Side-chain replacements in a minibinder against a DUF2480 family protein

The target was a DUF2480 family protein from the Bacteroidota/Chlorobiota group, possibly just one domain of it. All structures and binding outcomes here were computed, and none was measured in an assay.

Target sequence: MATKPLVNKVKSSGKLTTLDMEQWLKGVPVKSFDLKPLLFKEMIAKEDHFNEQLAALDLEDYQRAVVAIRCSIDTIIPTWAWLKPIPLLHEAGATYVHIGEPQDAKHAFISSKIYTTDWSPYEGKNVIIKGCSHEAISDDLYGLVLQRVSSVASKVMIGEACSNVPLFKK

Starting binder, 67 residues: MSRDDEEFRKLIQIVDEFDGDDEELIAYLEKLLKRVKNPRVRKIIEKLIEKLEAEVRARRARRRKKS

Here is the predicted structure of the unmutated complex.
């Protein structure tokens, strides 16, 4: 079960709020897009063959997904072949497209959200970063989000299993 | 550009521009192997040849079954 968005409480409406990075993943499937079927003889990115195979695909299943473009065959893939699916996946409604493995795509998506989020609602707030997620959010992402939130927040804590641990105070 | 990138680029160009049957492509790739030094590119060519040979054998087996 995904964590629910933080609801307004009397205390949190004034100063205290919770930041839950798992909420960015709510309703966002992580899917693979394998280049192998697009390759000539399942080995070589031959441009006309690749274009024909790509054009024949139904990309509807990638709606709202974080998509990991990868190749399950051990071959050298030219840069154009890595890139050609990206605009089509976006047009089909993909939330985010990453070249790499699915776990790396999840990581890259969260990193993107950290950089693109409007942090101004956190100005002057006491922020609890929710830790211990079952989505296996890596420590480096917690480090990244701390840097962004600290630029605007009055106090930042991380919520661990038993207690909130102070990280920053102006 | 490194020599490794150049040999891979050449392989892609040959496969992309090739206008012959699978047996002819196999023969061309075998000749290419004589000049390619990059171990990764050599391995890709070998695997491509293996895949093509398997398809040729399968095609030949279907023809014999019909005759």
């Amino acid at each position: 079960m995904a964590t629910k968005p933080l609801v307004n409480k009397v205390k949190s409406s004034g100063k205290l709020t919770t930041l839950d990075m798992e909420q960015w993943l709510k309703g966002v499937p992580v899917k693979s897009f394998d280049l192998k079927p697009l390759l000539f003889k399942e080995m070589i990115a031959k441009e006309d063959h690749f274009n024909e195979q790509l054009a024949a695909l139904d990309l509807e299943d990638y709606q709202r997904a974080v998509v990991a473009i990868r190749c399950s065959i051990d071959t050298i893939i030219p840069t154009w072949a890595w890139l050609k699916p990206i605009p089509l996946l976006h047009e089909a409604g993909a939330t985010y497209v990453h070249i790499g493995e699915p776990q790396d795509a999840k990581h890259a998506f969260i990193s993107s959200k950290i950089y693109t989020t409007d942090w101004s609602p956190y100005e002057g707030k006491n922020v609890i970063i929710k830790g211990c997620s079952h989505e296996a959010i890596s420590d480096d992402l917690y480090g990244l989000v701390l840097q962004r939130v600290s630029s605007v927040a009055s106090k930042v804590m991380i919520g661990e299993a038993c207690s909130n641990v102070p990280l920053f105070k102006k | 550009m490194s020599r490794d990138d150049e040999e891979f680029r050449k392989l892609i160009q040959i496969v992309d521009e090739f206008d012959g049957d699978d047996e002819e492509l196999i023969a061309y790739l075998e000749k290419l192997l004589k000049r390619v030094k990059n171990p990764r590119v050599r391995k890709i060519i070998e695997k491509l040849i293996e895949k093509l040979e398997a398809e040729v054998r399968a095609r030949r087996a279907r023809r014999r079954k019909k005759s």

The site consisted mainly of two target loops, Phe40 to Lys46 and Ile73 to Pro78, with a few helical residues alongside. These loops mixed hydrophobic side chains (Phe40, Met43, Ile44, Ile76) with charged ones (Lys41, Glu42, Lys46, Asp74), and the binder met them mostly with its first and third helices. Each variant was made from the baseline, the best design up to that point, and compared with it.

1. The first variant changed lysine 51 to histidine, and predicted affinity worsened. In the baseline, the binder's Lys51, on helix 3, formed a salt bridge with the target's Glu42. The variant had no reliable docking arrangement. Histidine is shorter and mostly uncharged at neutral pH, so it probably made a poor substitute. The baseline stayed.

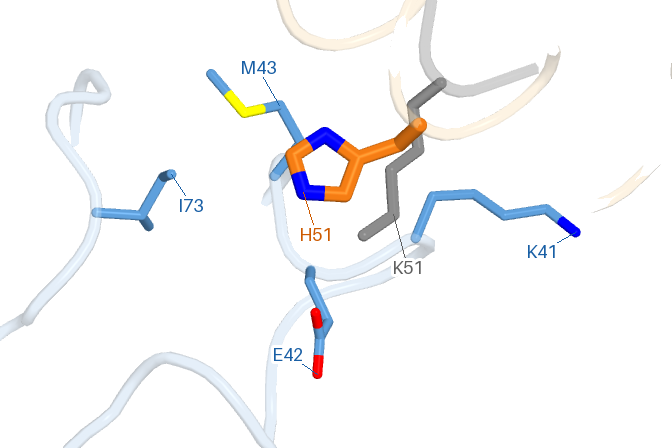
Lysine 51 to histidine with target Lys41, Glu42 and Met43, showing the old side chain in gray, the new one in orange and target residues in blue. Only one of the repeated predictions is pictured each time, with dashes for its possible hydrogen bonds; the discussion ignores those that don't recur across predictions.

2. The model suggested that changing lysine 51 to arginine left affinity about where it was. Arg51 kept the salt bridge to target Glu42, lay against Lys41 and Met43, and hydrogen-bonded to the Lys41 backbone. The extra contacts brought no clear gain, so Lys51 was retained.

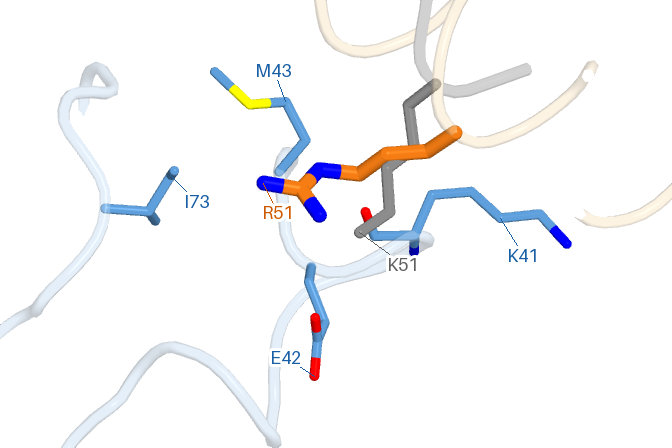
Lysine 51 to arginine with target Lys41, Glu42 and Met43.

3. With phenylalanine 8 changed to tyrosine, predicted binding was roughly preserved. Both rings, on the binder's helix 1, rested against target Ile76, and tyrosine added a hydrogen bond to that residue's backbone. The new bond may only have repaid the cost of taking a hydroxyl out of water. Phe8 stayed.

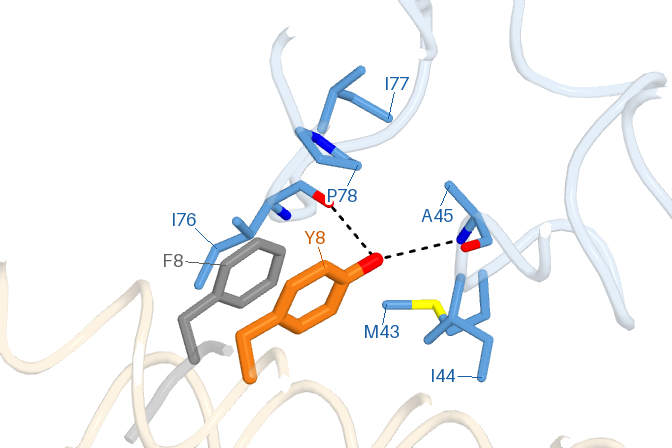
Phenylalanine 8 to tyrosine with target Ile76, Ile77 and Pro78.

4. As for arginine 40 to valine, that variant was predicted to bind worse. From helix 3, Arg40 had made a salt bridge with target Asp74, hydrogen-bonded to the Thr75 backbone and leaned on Ile76. The variant could not be placed with confidence, plausibly because valine is short and has no polar group to offer. It was dropped.

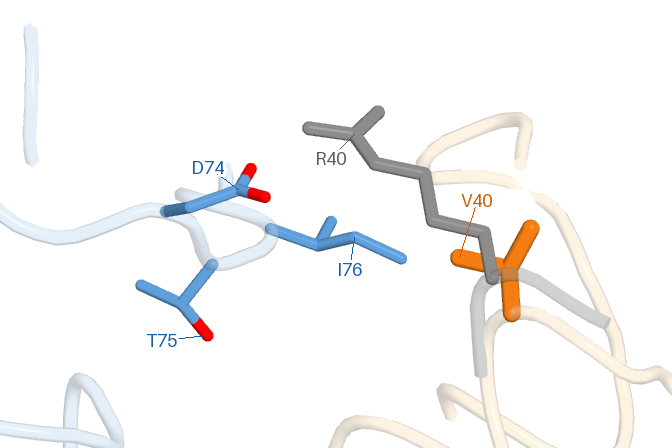
Arginine 40 to valine with target Asp74, Thr75 and Ile76.

5. Next came methionine 1 to histidine, isoleucine 12 to methionine and lysine 47 to arginine, and the modelled grip tightened. On helix 1, Ile12 had touched only target Ile44, whereas the longer, more flexible Met12 also reached Ala45 and Pro78. Position 47, on helix 3, still lay against target Met43, and position 1 made no lasting contact either way. The binder's Asp16 also gained a backbone hydrogen bond to target Lys46. Wider hydrophobic coverage was a plausible explanation, but no replacement was isolated. All three entered the baseline.

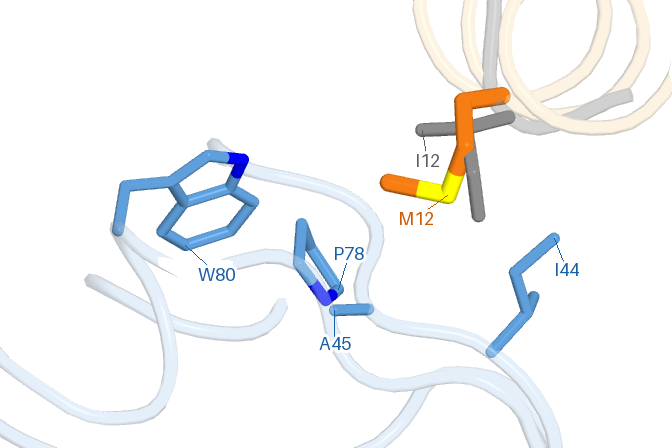
Isoleucine 12 to methionine with target Ile44, Ala45 and Pro78.

6. This variant combined leucine 11 to phenylalanine, arginine 47 to lysine and lysine 51 to aspartate. Predicted affinity worsened sharply, with no dependable pose. In the baseline, Leu11 on helix 1 had touched target Ile44, Arg47 had touched Met43, and Lys51 now lay along Lys41 and Met43. A bulky ring might have crowded Ile44, or Asp51 might have been repelled by Glu42. None of the three was kept.

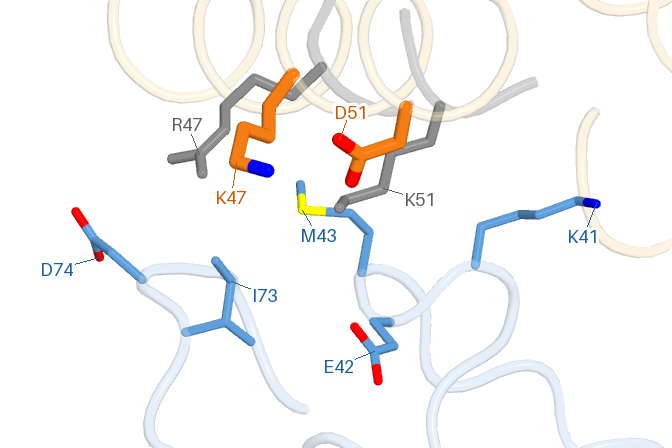
Arginine 47 to lysine and lysine 51 to aspartate with target Lys41, Glu42 and Met43.

7. The model suggested that phenylalanine 8 to proline, arginine 40 to glutamate and isoleucine 44 to glutamate together left affinity far lower. All three original side chains had touched target Ile76, and the binder's Ile44, on helix 3, also covered Met43 and Thr75. No trustworthy pose emerged, and each replacement was suspect: proline disrupts helices, Glu40 would face the like-charged target Asp74, and Glu44 would bring charge into a hydrophobic contact. The baseline stood.

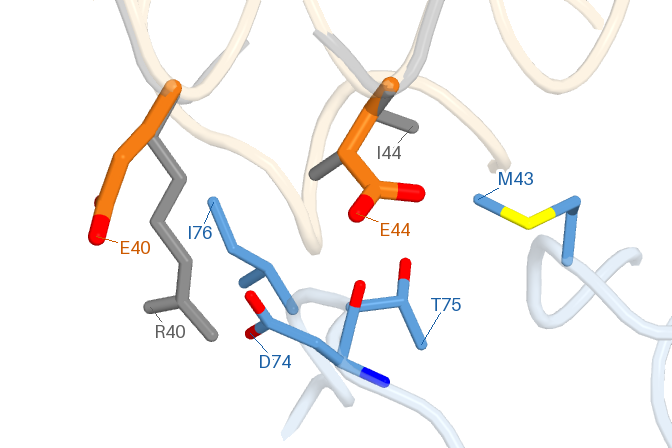
Isoleucine 44 to glutamate and arginine 40 to glutamate, laid onto the earlier design's pose, with target Met43, Asp74, Thr75 and Ile76.

8. With valine 15 to asparagine, aspartate 22 to alanine and arginine 40 to glutamine, predicted binding was greatly diminished. Val15, on helix 1, had nestled against target Phe40, Ile44 and Lys46, while Asp22, on helix 2, only grazed Lys41. The variant's placement was uncertain. A polar amide on that hydrophobic patch could have been costly, as could losing Arg40's contacts, and the effects could not be separated. The set was discarded.

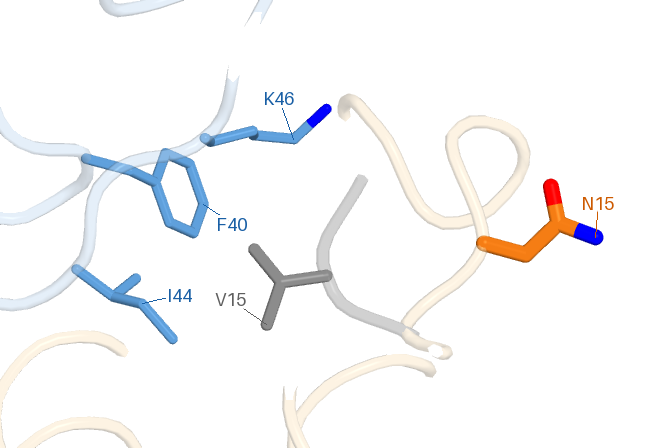
Valine 15 to asparagine, laid onto the earlier design's pose, with target Phe40, Ile44 and Lys46.

9. Here was lysine 51 to arginine again, on the newer baseline, and it was predicted to bind about the same. Lys51 had touched target Lys41 and Met43, while Arg51 touched only Lys41, and the binder's Asp16 lost its backbone hydrogen bond to target Lys46. The two long, positive side chains again looked interchangeable, and lysine stayed.

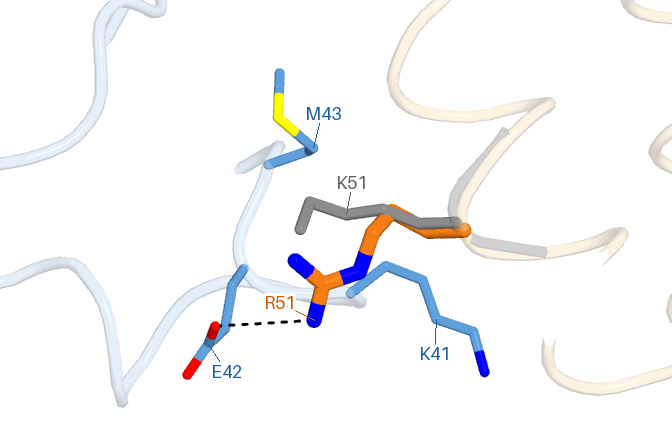
Lysine 51 to arginine with target Lys41, Glu42 and Met43.

10. Changing lysine 51 to tyrosine loosened the modelled grip a great deal. The lysine's contacts with target Lys41 and Met43 gave way to a complex with no well-defined pose. Taken with histidine, this suggested that the spot beside Glu42 suited a flexible, positive chain better than a ring. The baseline was unchanged.

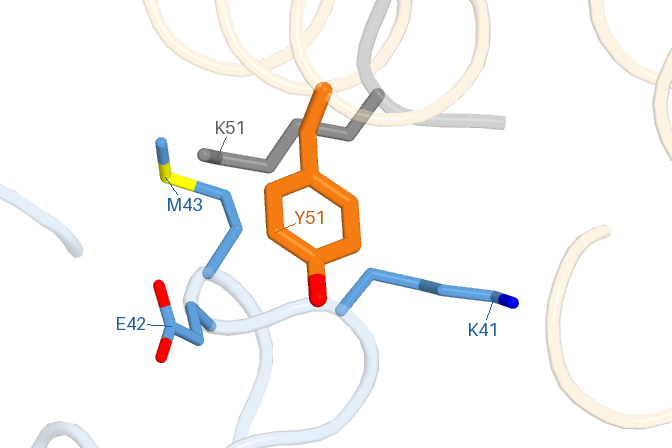
Lysine 51 to tyrosine with target Lys41, Glu42 and Met43.

11. For arginine 40 to tyrosine, predicted affinity was maintained. The salt bridge to target Asp74 and the bond to the Thr75 backbone disappeared, but Tyr40 hydrogen-bonded to Asp74 and lay against both it and Ile76. The binder's Arg3 also settled onto target Ile76, Ile77 and Pro78. Positive charge thus seemed dispensable at position 40, perhaps because tyrosine, unlike valine, could still bond to Asp74. Arg40 remained.

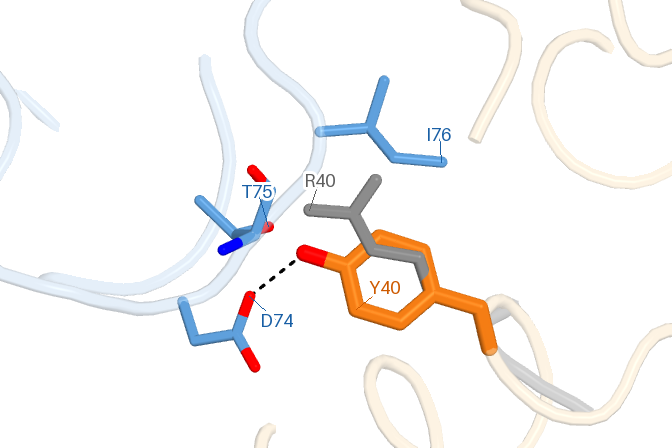
Arginine 40 to tyrosine with target Asp74, Thr75 and Ile76.

12. The model suggested that phenylalanine 8 to tyrosine, methionine 12 to isoleucine and lysine 51 to glutamate left affinity much lower. The variant had no convincing pose. Tyr8 had been tolerated earlier, and Ile12 restored the starting residue, probably giving up methionine's reach to target Ala45 and Pro78. Suspicion therefore fell mostly on Glu51 beside the target's acidic Glu42, though it was never tested alone. Nothing was carried forward.

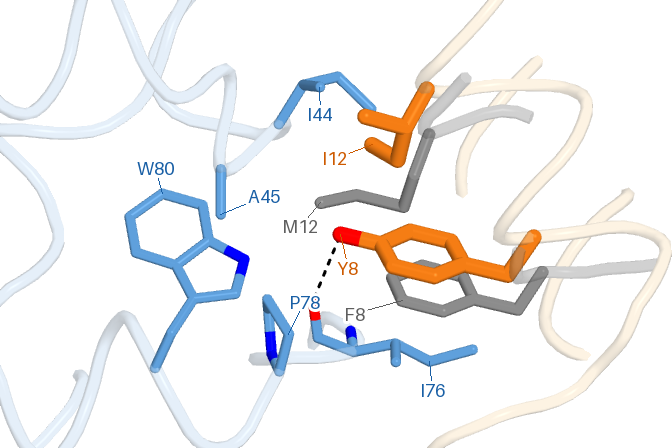
Phenylalanine 8 to tyrosine and methionine 12 to isoleucine with target Ile44, Ala45, Ile76 and Pro78.

13. With aspartate 16 changed to glutamate, predicted binding was enhanced. Both helix 1 residues hydrogen-bonded to the backbone of target Glu47 and sat near its negative charge. Glu16 lay against target Lys46, where Asp16 had made a backbone hydrogen bond. The extra methylene probably allowed a better fit along the lysine, even though the binder's Met12 slipped away from target Pro78. Glu16 joined the baseline.

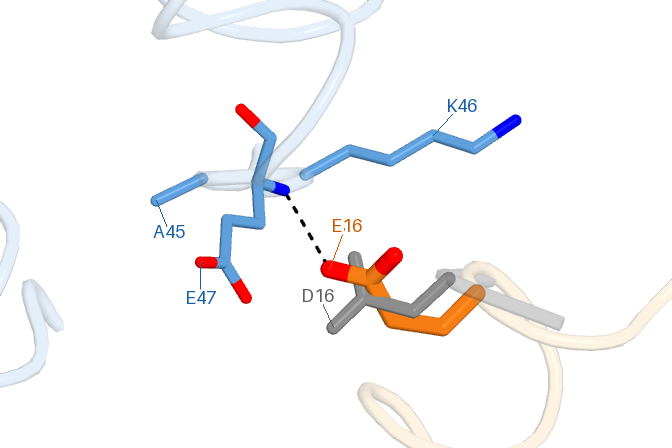
Aspartate 16 to glutamate with target Ala45, Lys46 and Glu47.

14. Then there was arginine 40 to histidine, lysine 43 to glutamine and lysine 51 to arginine, a helix 3 variant predicted to bind better. His40 traded arginine's salt bridge for a hydrogen bond to target Asp74, lost the Thr75 bond and stayed on Ile76. Position 43 only brushed Asp74 before and after. Lys51 had been paired with Glu42 in this baseline, whereas Arg51 rested on Lys41. Elsewhere, the binder's Arg3 gained a hydrogen bond to target Thr79, and its Leu48 gained contact with Met43 and Ile44. The binder may have seated better overall, but no single replacement could be credited. All three were kept.

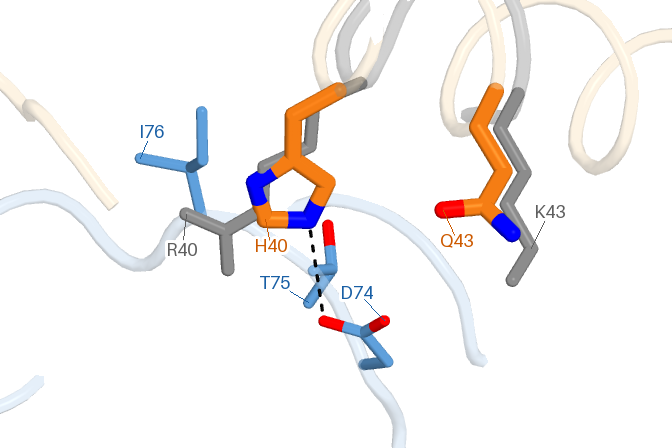
Arginine 40 to histidine and lysine 43 to glutamine with target Asp74, Thr75 and Ile76.

15. After glutamine 43 was changed to arginine, the modelled grip neither tightened nor loosened appreciably. Arginine might have paired with target Asp74, but like glutamine it only skimmed that residue, suggesting a peripheral position. Gln43 stayed.

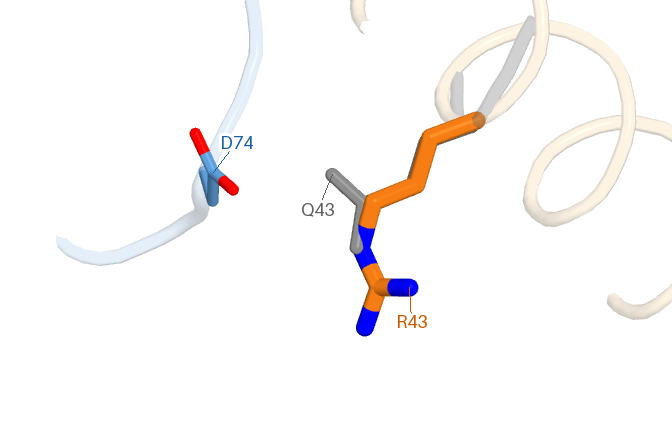
Glutamine 43 to arginine with target Asp74.

16. For glutamate 55 to aspartate, predicted affinity improved. Both acids, on helix 3, lay against target Lys41 and formed a salt bridge with it, so the contacts did not explain the gain. The shorter side chain may have given up less flexibility on pairing. Asp55 went into the baseline.

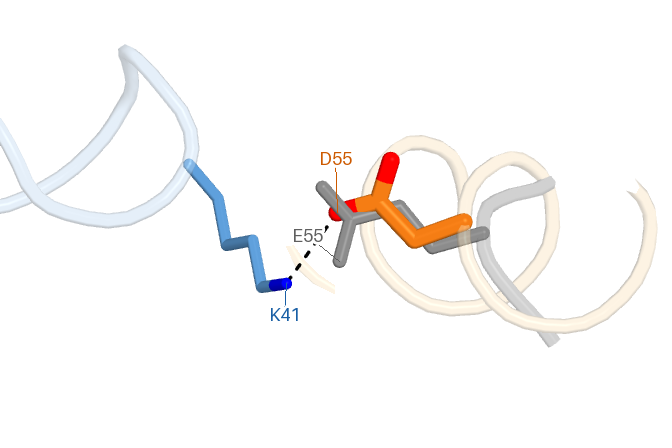
Glutamate 55 to aspartate with target Lys41.

17. The model suggested that arginine 9 to isoleucine left affinity essentially where it was. Neither residue, on helix 1, made sustained contact with the target, which probably accounted for the tolerance. The binder's Asp55 stopped lying against target Lys41, without a clear cost. Arg9 was retained.

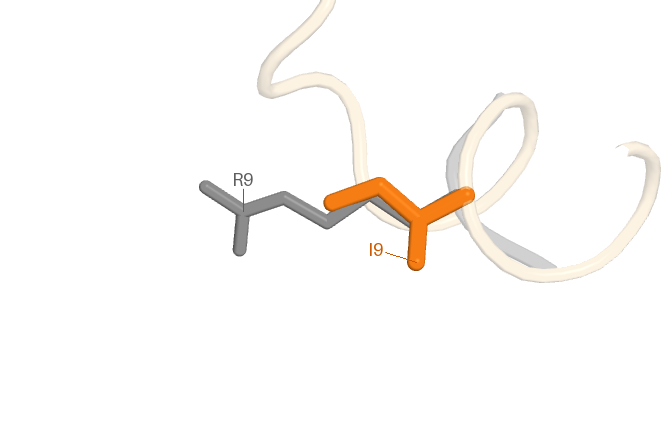
Arginine 9 to isoleucine, with no target residue close enough to be drawn.

18. With phenylalanine 8 to leucine, arginine 9 to isoleucine and glutamine 43 to arginine, predicted binding was greatly diminished. Leu8 still touched target Ile76, while Ile9 and Arg43 made no persistent contact. The binder's Ser2, Arg3 and Met12 lost their hold on target Ile76, Pro78 and Ala45, respectively, and its Glu16 came near the like-charged target Asp48. Ile9 and Arg43 had each been tolerated alone, which pointed toward the loss of the aromatic ring, although a combined effect remained possible. The baseline stood.

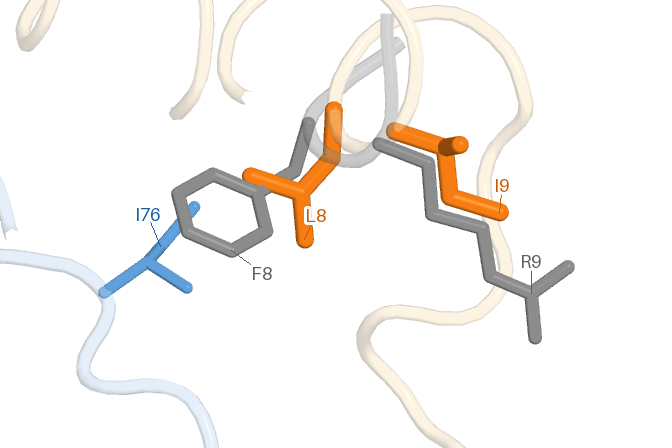
Phenylalanine 8 to leucine and arginine 9 to isoleucine with target Ile76.

The best design overall was variant 16, which carried His1, Met12, Glu16, His40, Gln43, Arg47, Arg51 and Asp55. It was predicted to bind far better than the starting design, with a confidently modelled interface.

Final sequence: HSRDDEEFRKLMQIVEEFDGDDEELIAYLEKLLKRVKNPHVRQIIERLIERLEADVRARRARRRKKS

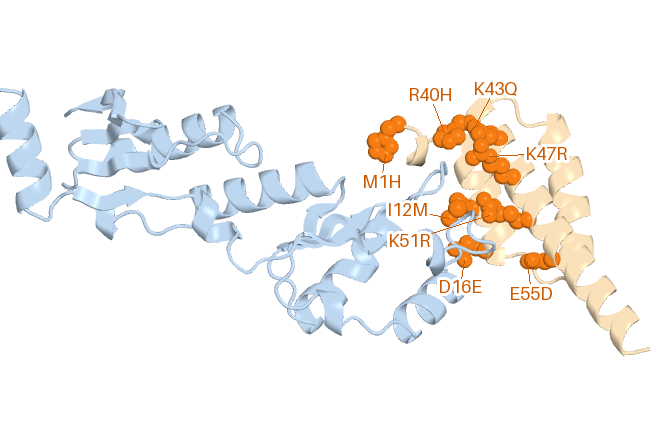
The whole final complex, with the target in pale blue, the binder in pale orange and side chains that differ from the start as orange spheres.

For this target, the predictions favored hydrophobic coverage of both loops. The binder's Phe8 and Ile44 covered target Ile76, its Leu11, Met12 and Val15 gathered around target Ile44, and its Leu48 spanned target Phe40, Lys41, Met43 and Ile44. An aromatic ring seemed preferable at position 8, and the reach of methionine may have helped at 12.

Around that core, the predictions favored glutamate at binder position 16 against target Lys46, aspartate at 55 paired with Lys41, and lysine or arginine at 51 near Lys41, Glu42 and Met43. Position 40 accepted arginine, tyrosine or, in combination, histidine, each able to bond to target Asp74 while touching Ile76. Positions 9 and 43 tolerated the single replacements tried.

The clearest things to avoid were histidine or tyrosine at binder position 51 and valine at 40. On weaker evidence from combined replacements, the predictions also disfavored acids at 40, 44 or 51, glutamine at 40, asparagine at 15, phenylalanine at 11, and proline or leucine at 8.